# Reading mutations in a minibinder against Cas1

The target is the CRISPR-associated endonuclease Cas1 from Streptococcus.

Target sequence: MNLEQARSIAEIMGIEGRLAKSYFYLLNLLIIDGFHFSGRSRRPALDKFNTLLNFGYSILYSCFMGLIRKNGLSLGFGVMHQPHEHHAVLASDLMEEWRPVIVDDTVLGLINRQEILEEHFIEKEDGIFLTPEGIEIFSRAMRERILEIHHYVELDKNRYTFLYAADQQIKSLIRSFEALDPAEYVSSYTGGGKDGLL

Starting minibinder: MTKAERKEIIRKQILKAAAEFDAELAEFKKINAELLEMKAKITGGATEREYLRRLRAFQRRFRRAFRMTLRLNALILELRL

Folding the sequences together gives this model.
Amino acid sequence: MNLEQARSIAEIMGIEGRLAKSYFYLLNLLIIDGFHFSGRSRRPALDKFNTLLNFGYSILYSCFMGLIRKNGLSLGFGVMHQPHEHHAVLASDLMEEWRPVIVDDTVLGLINRQEILEEHFIEKEDGIFLTPEGIEIFSRAMRERILEIHHYVELDKNRYTFLYAADQQIKSLIRSFEALDPAEYVSSYTGGGKDGLL
Amino acid sequence: MTKAERKEIIRKQILKAAAEFDAELAEFKKINAELLEMKAKITGGATEREYLRRLRAFQRRFRRAFRMTLRLNALILELRL
Repeated sequence: MNLEQARSIAEIMGIEGRLAKSYFYLLNLLIIDGFHFSGRSRRPALDKFNTLLNFGYSILYSCFMGLIRKNGLSLGFGVMHQPHEHHAVLASDLMEEWRPVIVDDTVLGLINRQEILEEHFIEKEDGIFLTPEGIEIFSRAMRERILEIHHYVELDKNRYTFLYAADQQIKSLIRSFEALDPAEYVSSYTGGGKDGLL
Repeated sequence: MTKAERKEIIRKQILKAAAEFDAELAEFKKINAELLEMKAKITGGATEREYLRRLRAFQRRFRRAFRMTLRLNALILELRL
């Protein structure tokens, strides 16, 4: 790696960091009182909002693990920076694009429509957890979101469930690898979607 | 097109999109300050309705900024492939 390549990598990493920080700043502006957070926390979740994100992201991860297995995808090279890893690493990378529209938007909706409330959380010594009722409410909302039909792919006029769109994304990745042509990969570029998601 | 040439094109797209997003974020901070001022001045139905109208417009603009973050994430992933 030469000096120019190192500078370019550092610049992209800097953009990634600013992007993540800016995204959560913007997200926090849309949340009602009682659910504000001061940043992303995972283990332990330091607030109710991050408790929901952790749970939602685990569900999303499970969806991608299932989809990857369904396609028989053996991608030691599926994430070009991964040494010799598995479906787990690929699932994490592919779900990144979907976190905001599947999980974060669902969480925002539940909070701002007051469908999930402060009473649905239990504060324990080792973190903040959902009550059984909170788990039921959140799990149902996530299932509904996963099965809803939306315009997920900018250049495709059709509307799909998340599972179908993500499955097609994985199939396009397989085609990209088989053809040795990155242009075959079709991302779920939802930035141009018309449905008002998020 | 070579792999190196493709990556350079994507890298330039990332830098351009990042600059556009930074500008959008700066505008959001300004609009947010205006909204907070309006919220503090609510005195009745008319002022509350105007605040809510402005808030909904802000939320639609937020969706655009959100889509910019999705585009940036997709470009960064594409660069890694």

All structures and binding outcomes here are computed predictions, not measurements.

## 1. F66->I

The starting design is our first reference, and its F66 rests against target Y23 and P100. What verdict would you give F66->I?

Neutral; predicted binding is flat, so the reference stays. I66 keeps target P100 and trades Y23 for V101 and D105, while binder R63 gains a salt bridge to that aspartate. An aromatic ring seems dispensable here.

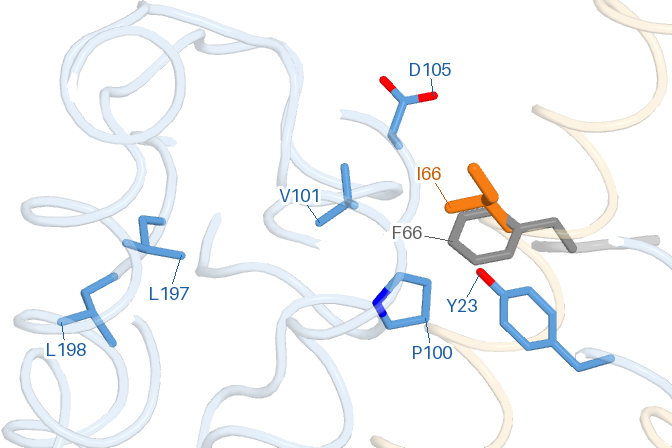
F66->I, with the old side chain gray, the new one orange and target residues including Y23, P100, V101 and D105 blue. Dashes in these pictures mark polar contacts in a single prediction; the discussion ignores those that don't recur across predictions.

## 2. F21->T + R67->L + R71->V + N73->V

Binder F21 lies against target S22 and L26, and binder R67 hydrogen-bonds to the target's G191 backbone. Binder R71 and N73 only graze target Y189 and L19, respectively. Does this mutant gain or lose affinity?

It loses much of its predicted affinity and is dropped. No reliable bound arrangement emerges. Removing the ring or the hydrogen bond could be responsible, but no single mutation can be blamed.

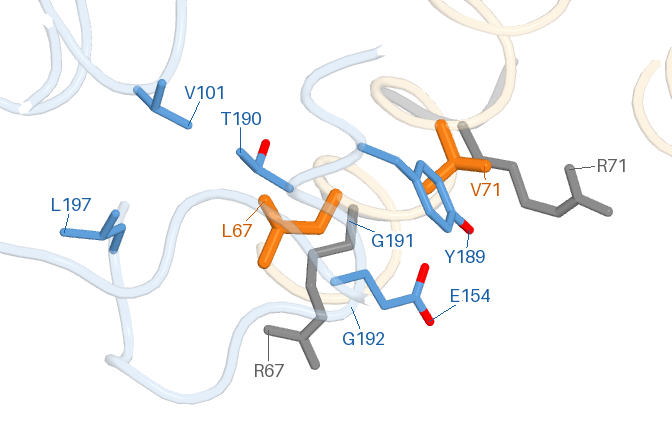
R67->L + R71->V, laid onto the reference pose near target Y189, T190 and G191.

## 3. L70->F

Binder L70 touches target P100. True or false: L70->F would cost some binding?

False; predicted binding rises, and this mutant becomes the reference. F70 keeps target P100 and adds Y23, Y189, G192 and L198. The ring probably fills space between the target's helices and its C-terminal loop.

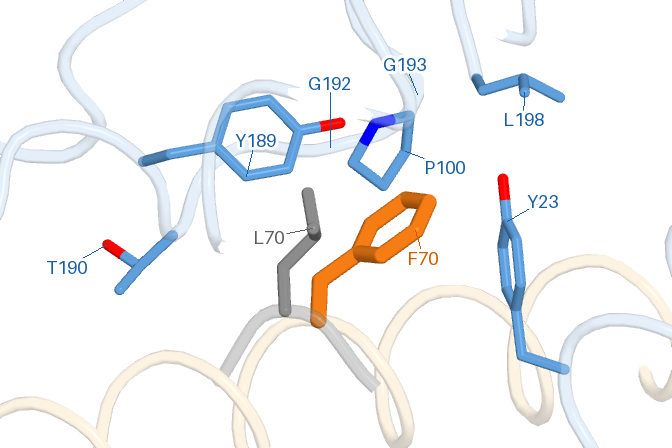
L70->F among target Y23, P100, Y189, G192 and L198.

## 4. A18->L

A18, in the binder's first helix, sits against target I15. How does A18->L affect recognition?

Predicted recognition suffers badly, so alanine stays. The mutant cannot be placed on the target with confidence. The helices likely approach too closely here to admit leucine.

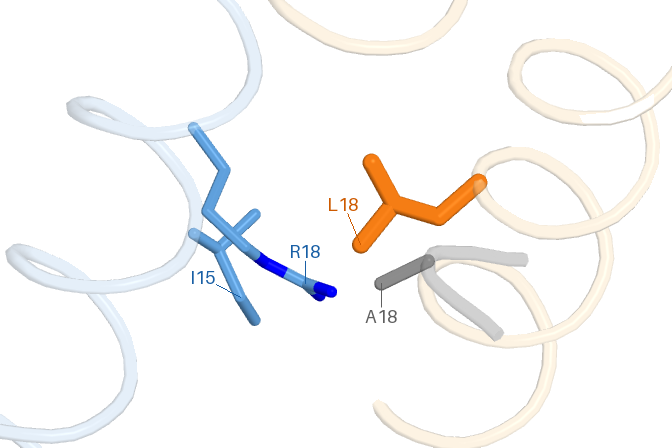
A18->L beside target I15 and R18.

## 5. E78->Y

E78, in the binder's second helix, only brushes target Y185. What is your verdict on E78->Y?

Unfavourable; predicted binding falls sharply, and glutamate stays. No dependable complex emerges, and the slight original contact does not explain so large a loss.

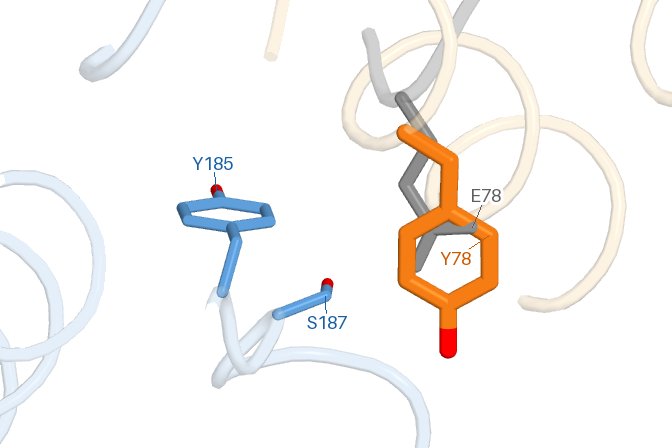
E78->Y, laid onto the reference pose near target Y185 and S187.

## 6. L79->W + L81->Y

Binder L79 meets target I12, while the binder's terminal L81 meets target L173 and Y185. Would you expect this pair to gain or lose affinity?

It gains predicted affinity and becomes the reference. W79 spans target I9 and I12, and Y81 touches target L173 and hydrogen-bonds to D93. Broader hydrophobic cover or the new bond may help, but their effects cannot be separated.

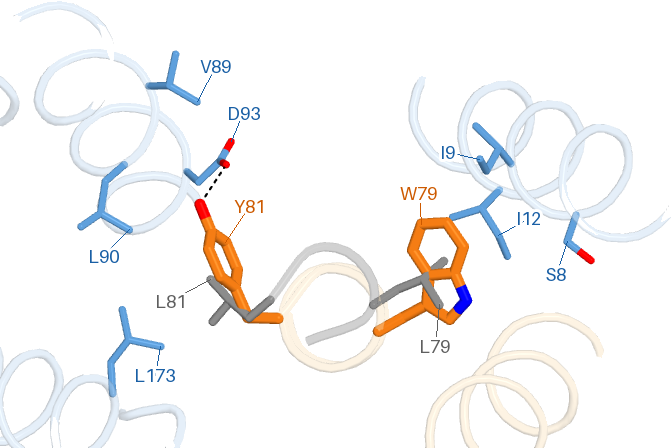
L79->W + L81->Y with target I9, I12, D93 and L173.

## 7. L77->Y

Binder L77 lies against target D93, E97 and Y185. True or false: L77->Y would weaken binding?

True; predicted binding drops, and the reference stands. Y77 touches target D93 and L94 but leaves E97 and Y185, and binder F70 loses target L198. A rigid ring may fit poorly in this acidic patch.

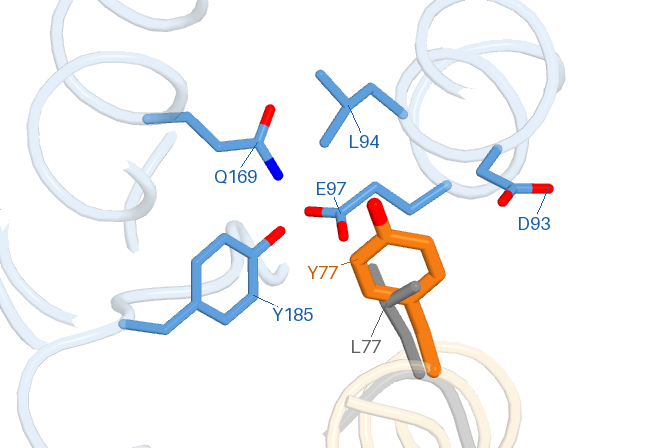
L77->Y near target D93, L94, E97 and Y185.

## 8. F70->I + E78->R

In the reference, F70 contacts target Y23, P100 and L198, while binder E78 skims target S187. What does this pair do to recognition?

Predicted recognition looks essentially the same, and neither mutation is kept. I70 trades the ring's partners for target Y189, R78 reaches target Y185, and binder F66 picks up target P100. These contacts may offset losing the ring.

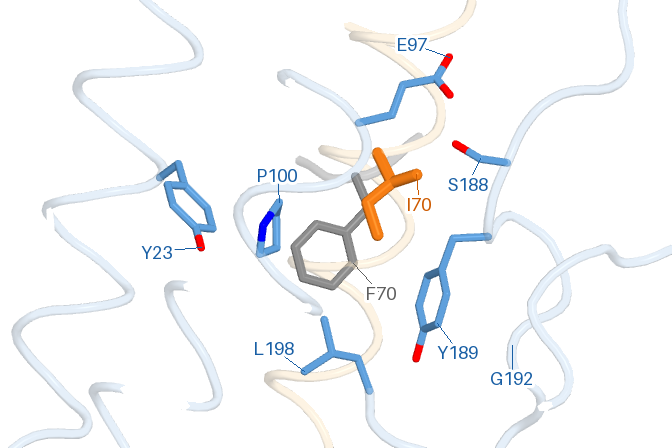
F70->I among target Y23, P100, Y189 and L198.

## 9. L72->V + I76->R

Binder L72 touches target L19, and binder I76 touches target I12 and E16. Does affinity rise or fall with this pair?

Predicted affinity falls steeply, and the mutant is dropped. Both positions keep their partners, and R76 even adds salt bridges to target E16 and D93. However, binder A18 and F28 lose contacts along the first helix. Accommodating arginine may disturb the wider fit, though valine could contribute.

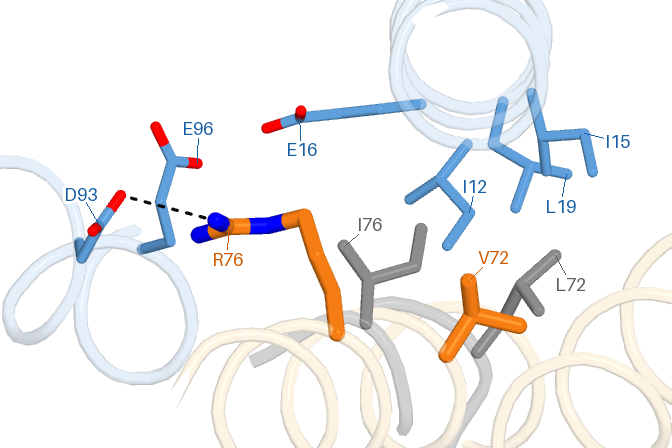
L72->V + I76->R with target I12, E16, L19 and D93.

## 10. L77->R

Binder L77 still contacts target D93, E97 and Y185. True or false: L77->R would sacrifice some binding?

False; modelled binding improves, giving a new reference. R77 forms a salt bridge with target E97. A flexible, positive side chain apparently suits this acidic patch better than leucine or tyrosine.

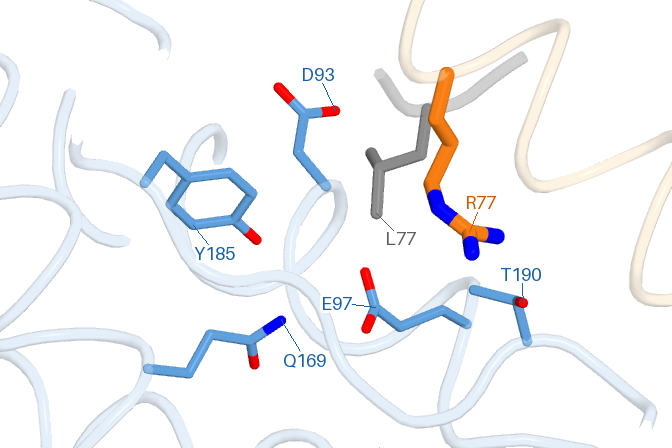
L77->R near target D93, E97 and Y185.

## 11. F70->L

Binder F70 now rests on target P100 and L197. How does recognition respond to F70->L?

Predicted recognition suffers greatly, so phenylalanine stays. L70 scarcely reaches target Y23 and P100, and binder F66 loses target L30. Leucine seems to underfill the site, consistent with mutant 3.

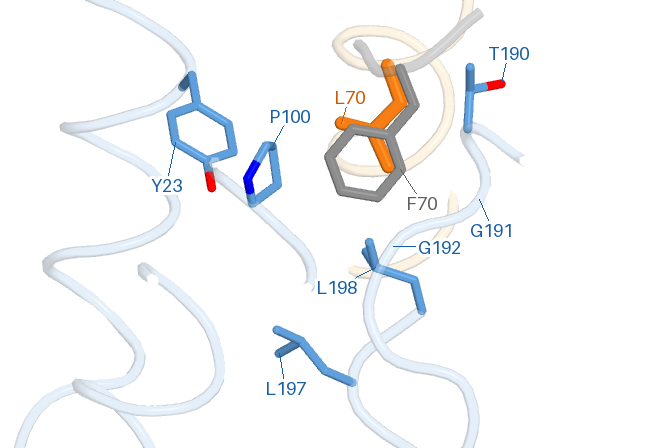
F70->L beside target Y23, P100 and L197.

## 12. K29->E

Binder K29 lies along target Y25. How would you judge K29->E?

Neutral; computed binding is level, and lysine stays. E29 touches the same tyrosine, suggesting that this contact depends little on charge.

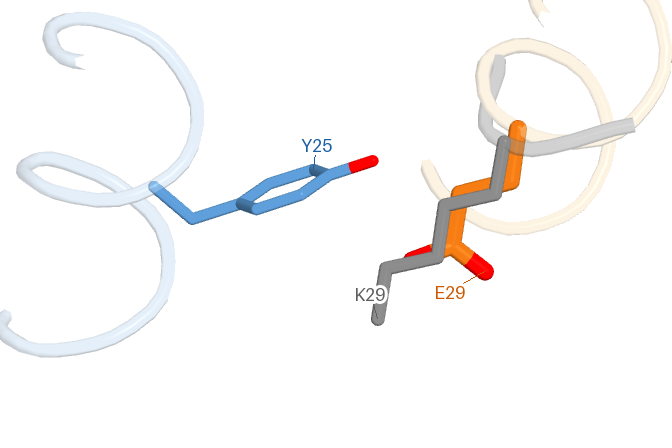
K29->E beside target Y25.

## 13. L15->H + R63->L + F70->A + Y81->V

Binder L15 touches target E11, and binder F70 touches target P100 and L197. Binder R63 grazes target L198, while binder Y81 has no consistent partner. Does this combination gain or lose affinity?

It loses predicted affinity heavily and is discarded. The binder shifts: H15 hydrogen-bonds to target E11, L63 meets target L197, and V81 meets target P182 and Y185. A70 makes only glancing contacts. The missing ring is a plausible cause, though it is not isolated here.

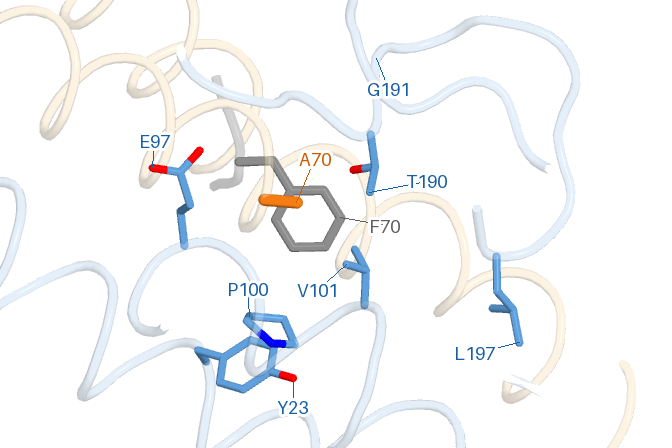
F70->A with target E97, P100, V101 and L197.

## 14. F28->V + L72->I

Binder F28 covers target L26 and L29, and binder L72 meets target L19. True or false: this pair would cost some binding?

False; predicted binding is retained, and the reference is unchanged. V28 hardly reaches target L26, while I72 keeps target L19. The ring at binder position 28 appears to contribute little.

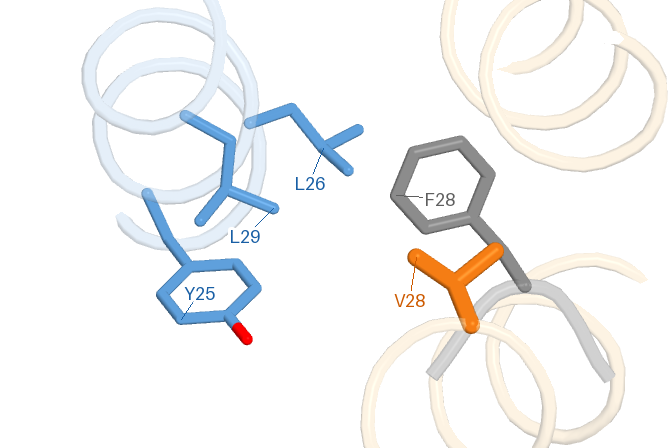
F28->V near target Y25, L26 and L29.

## 15. F62->V + F66->I + L72->I + Y81->L

Binder F62 contacts target L26, L29 and L30, and binder F66 spans target Y23, L26, L27, L30, L197 and L198. Binder L72 meets target L19, and binder Y81 lacks a stable partner. What happens to recognition with these mutations?

Predicted recognition improves, and this mutant becomes the reference. V62 and I72 keep their positions' partners, I66 gives up target L27 and L197, and binder L81 finds no lasting contact. Binder N32 and F58 now touch target L29, whose backbone hydrogen-bonds to binder Q59. Smaller side chains may let the helices settle closer, but the credit belongs to the whole set.

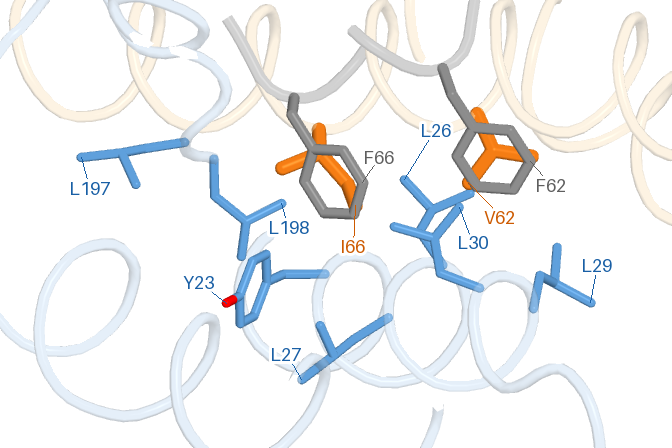
F62->V + F66->I against target Y23, L26, L29, L30 and L198.

## The resulting design

Mutant 15 is the best overall, with far better predicted binding than the start. It carries F62->V + F66->I + L70->F + L72->I + L77->R + L79->W, with position 81 back to leucine.

Final sequence: MTKAERKEIIRKQILKAAAEFDAELAEFKKINAELLEMKAKITGGATEREYLRRLRAFQRRVRRAIRMTFRINALIREWRL

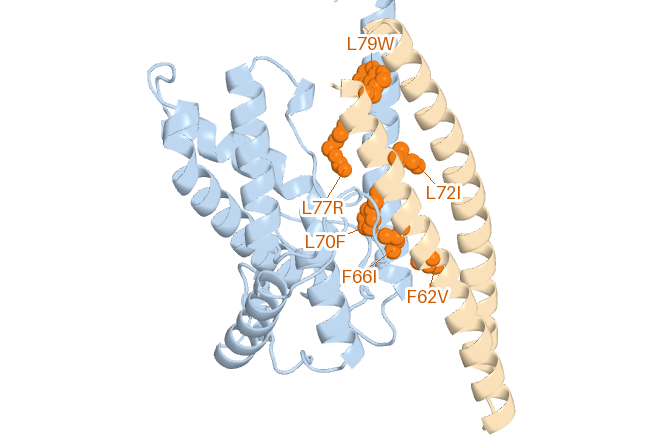
The whole complex, with Cas1 pale blue, the binder pale orange and side chains that differ from the start as orange spheres.

## What Cas1 wants from a binder

The predictions favour a hydrophobic face along the target helix running through I12, I15, L19, L26 and L30. The binder's first helix supplies a small A18 and an aromatic F21. Its second supplies aliphatic side chains at 62, 66, 72 and 76, plus W79, although the gains involving these positions came only in combinations.

The clearest individual preferences are phenylalanine at binder position 70, against target Y23 and P100, and arginine at 77, paired with target E97. Binder R11 and R80 add salt bridges to target E11 and E16, while binder positions 28 and 29 appear tolerant.

The predictions disfavour leucine at binder positions 18 and 70, and tyrosine at 77 and 78. Combinations containing F21->T or I76->R also fare poorly, the latter despite extra salt bridges, so added contacts alone are no assurance of better predicted binding.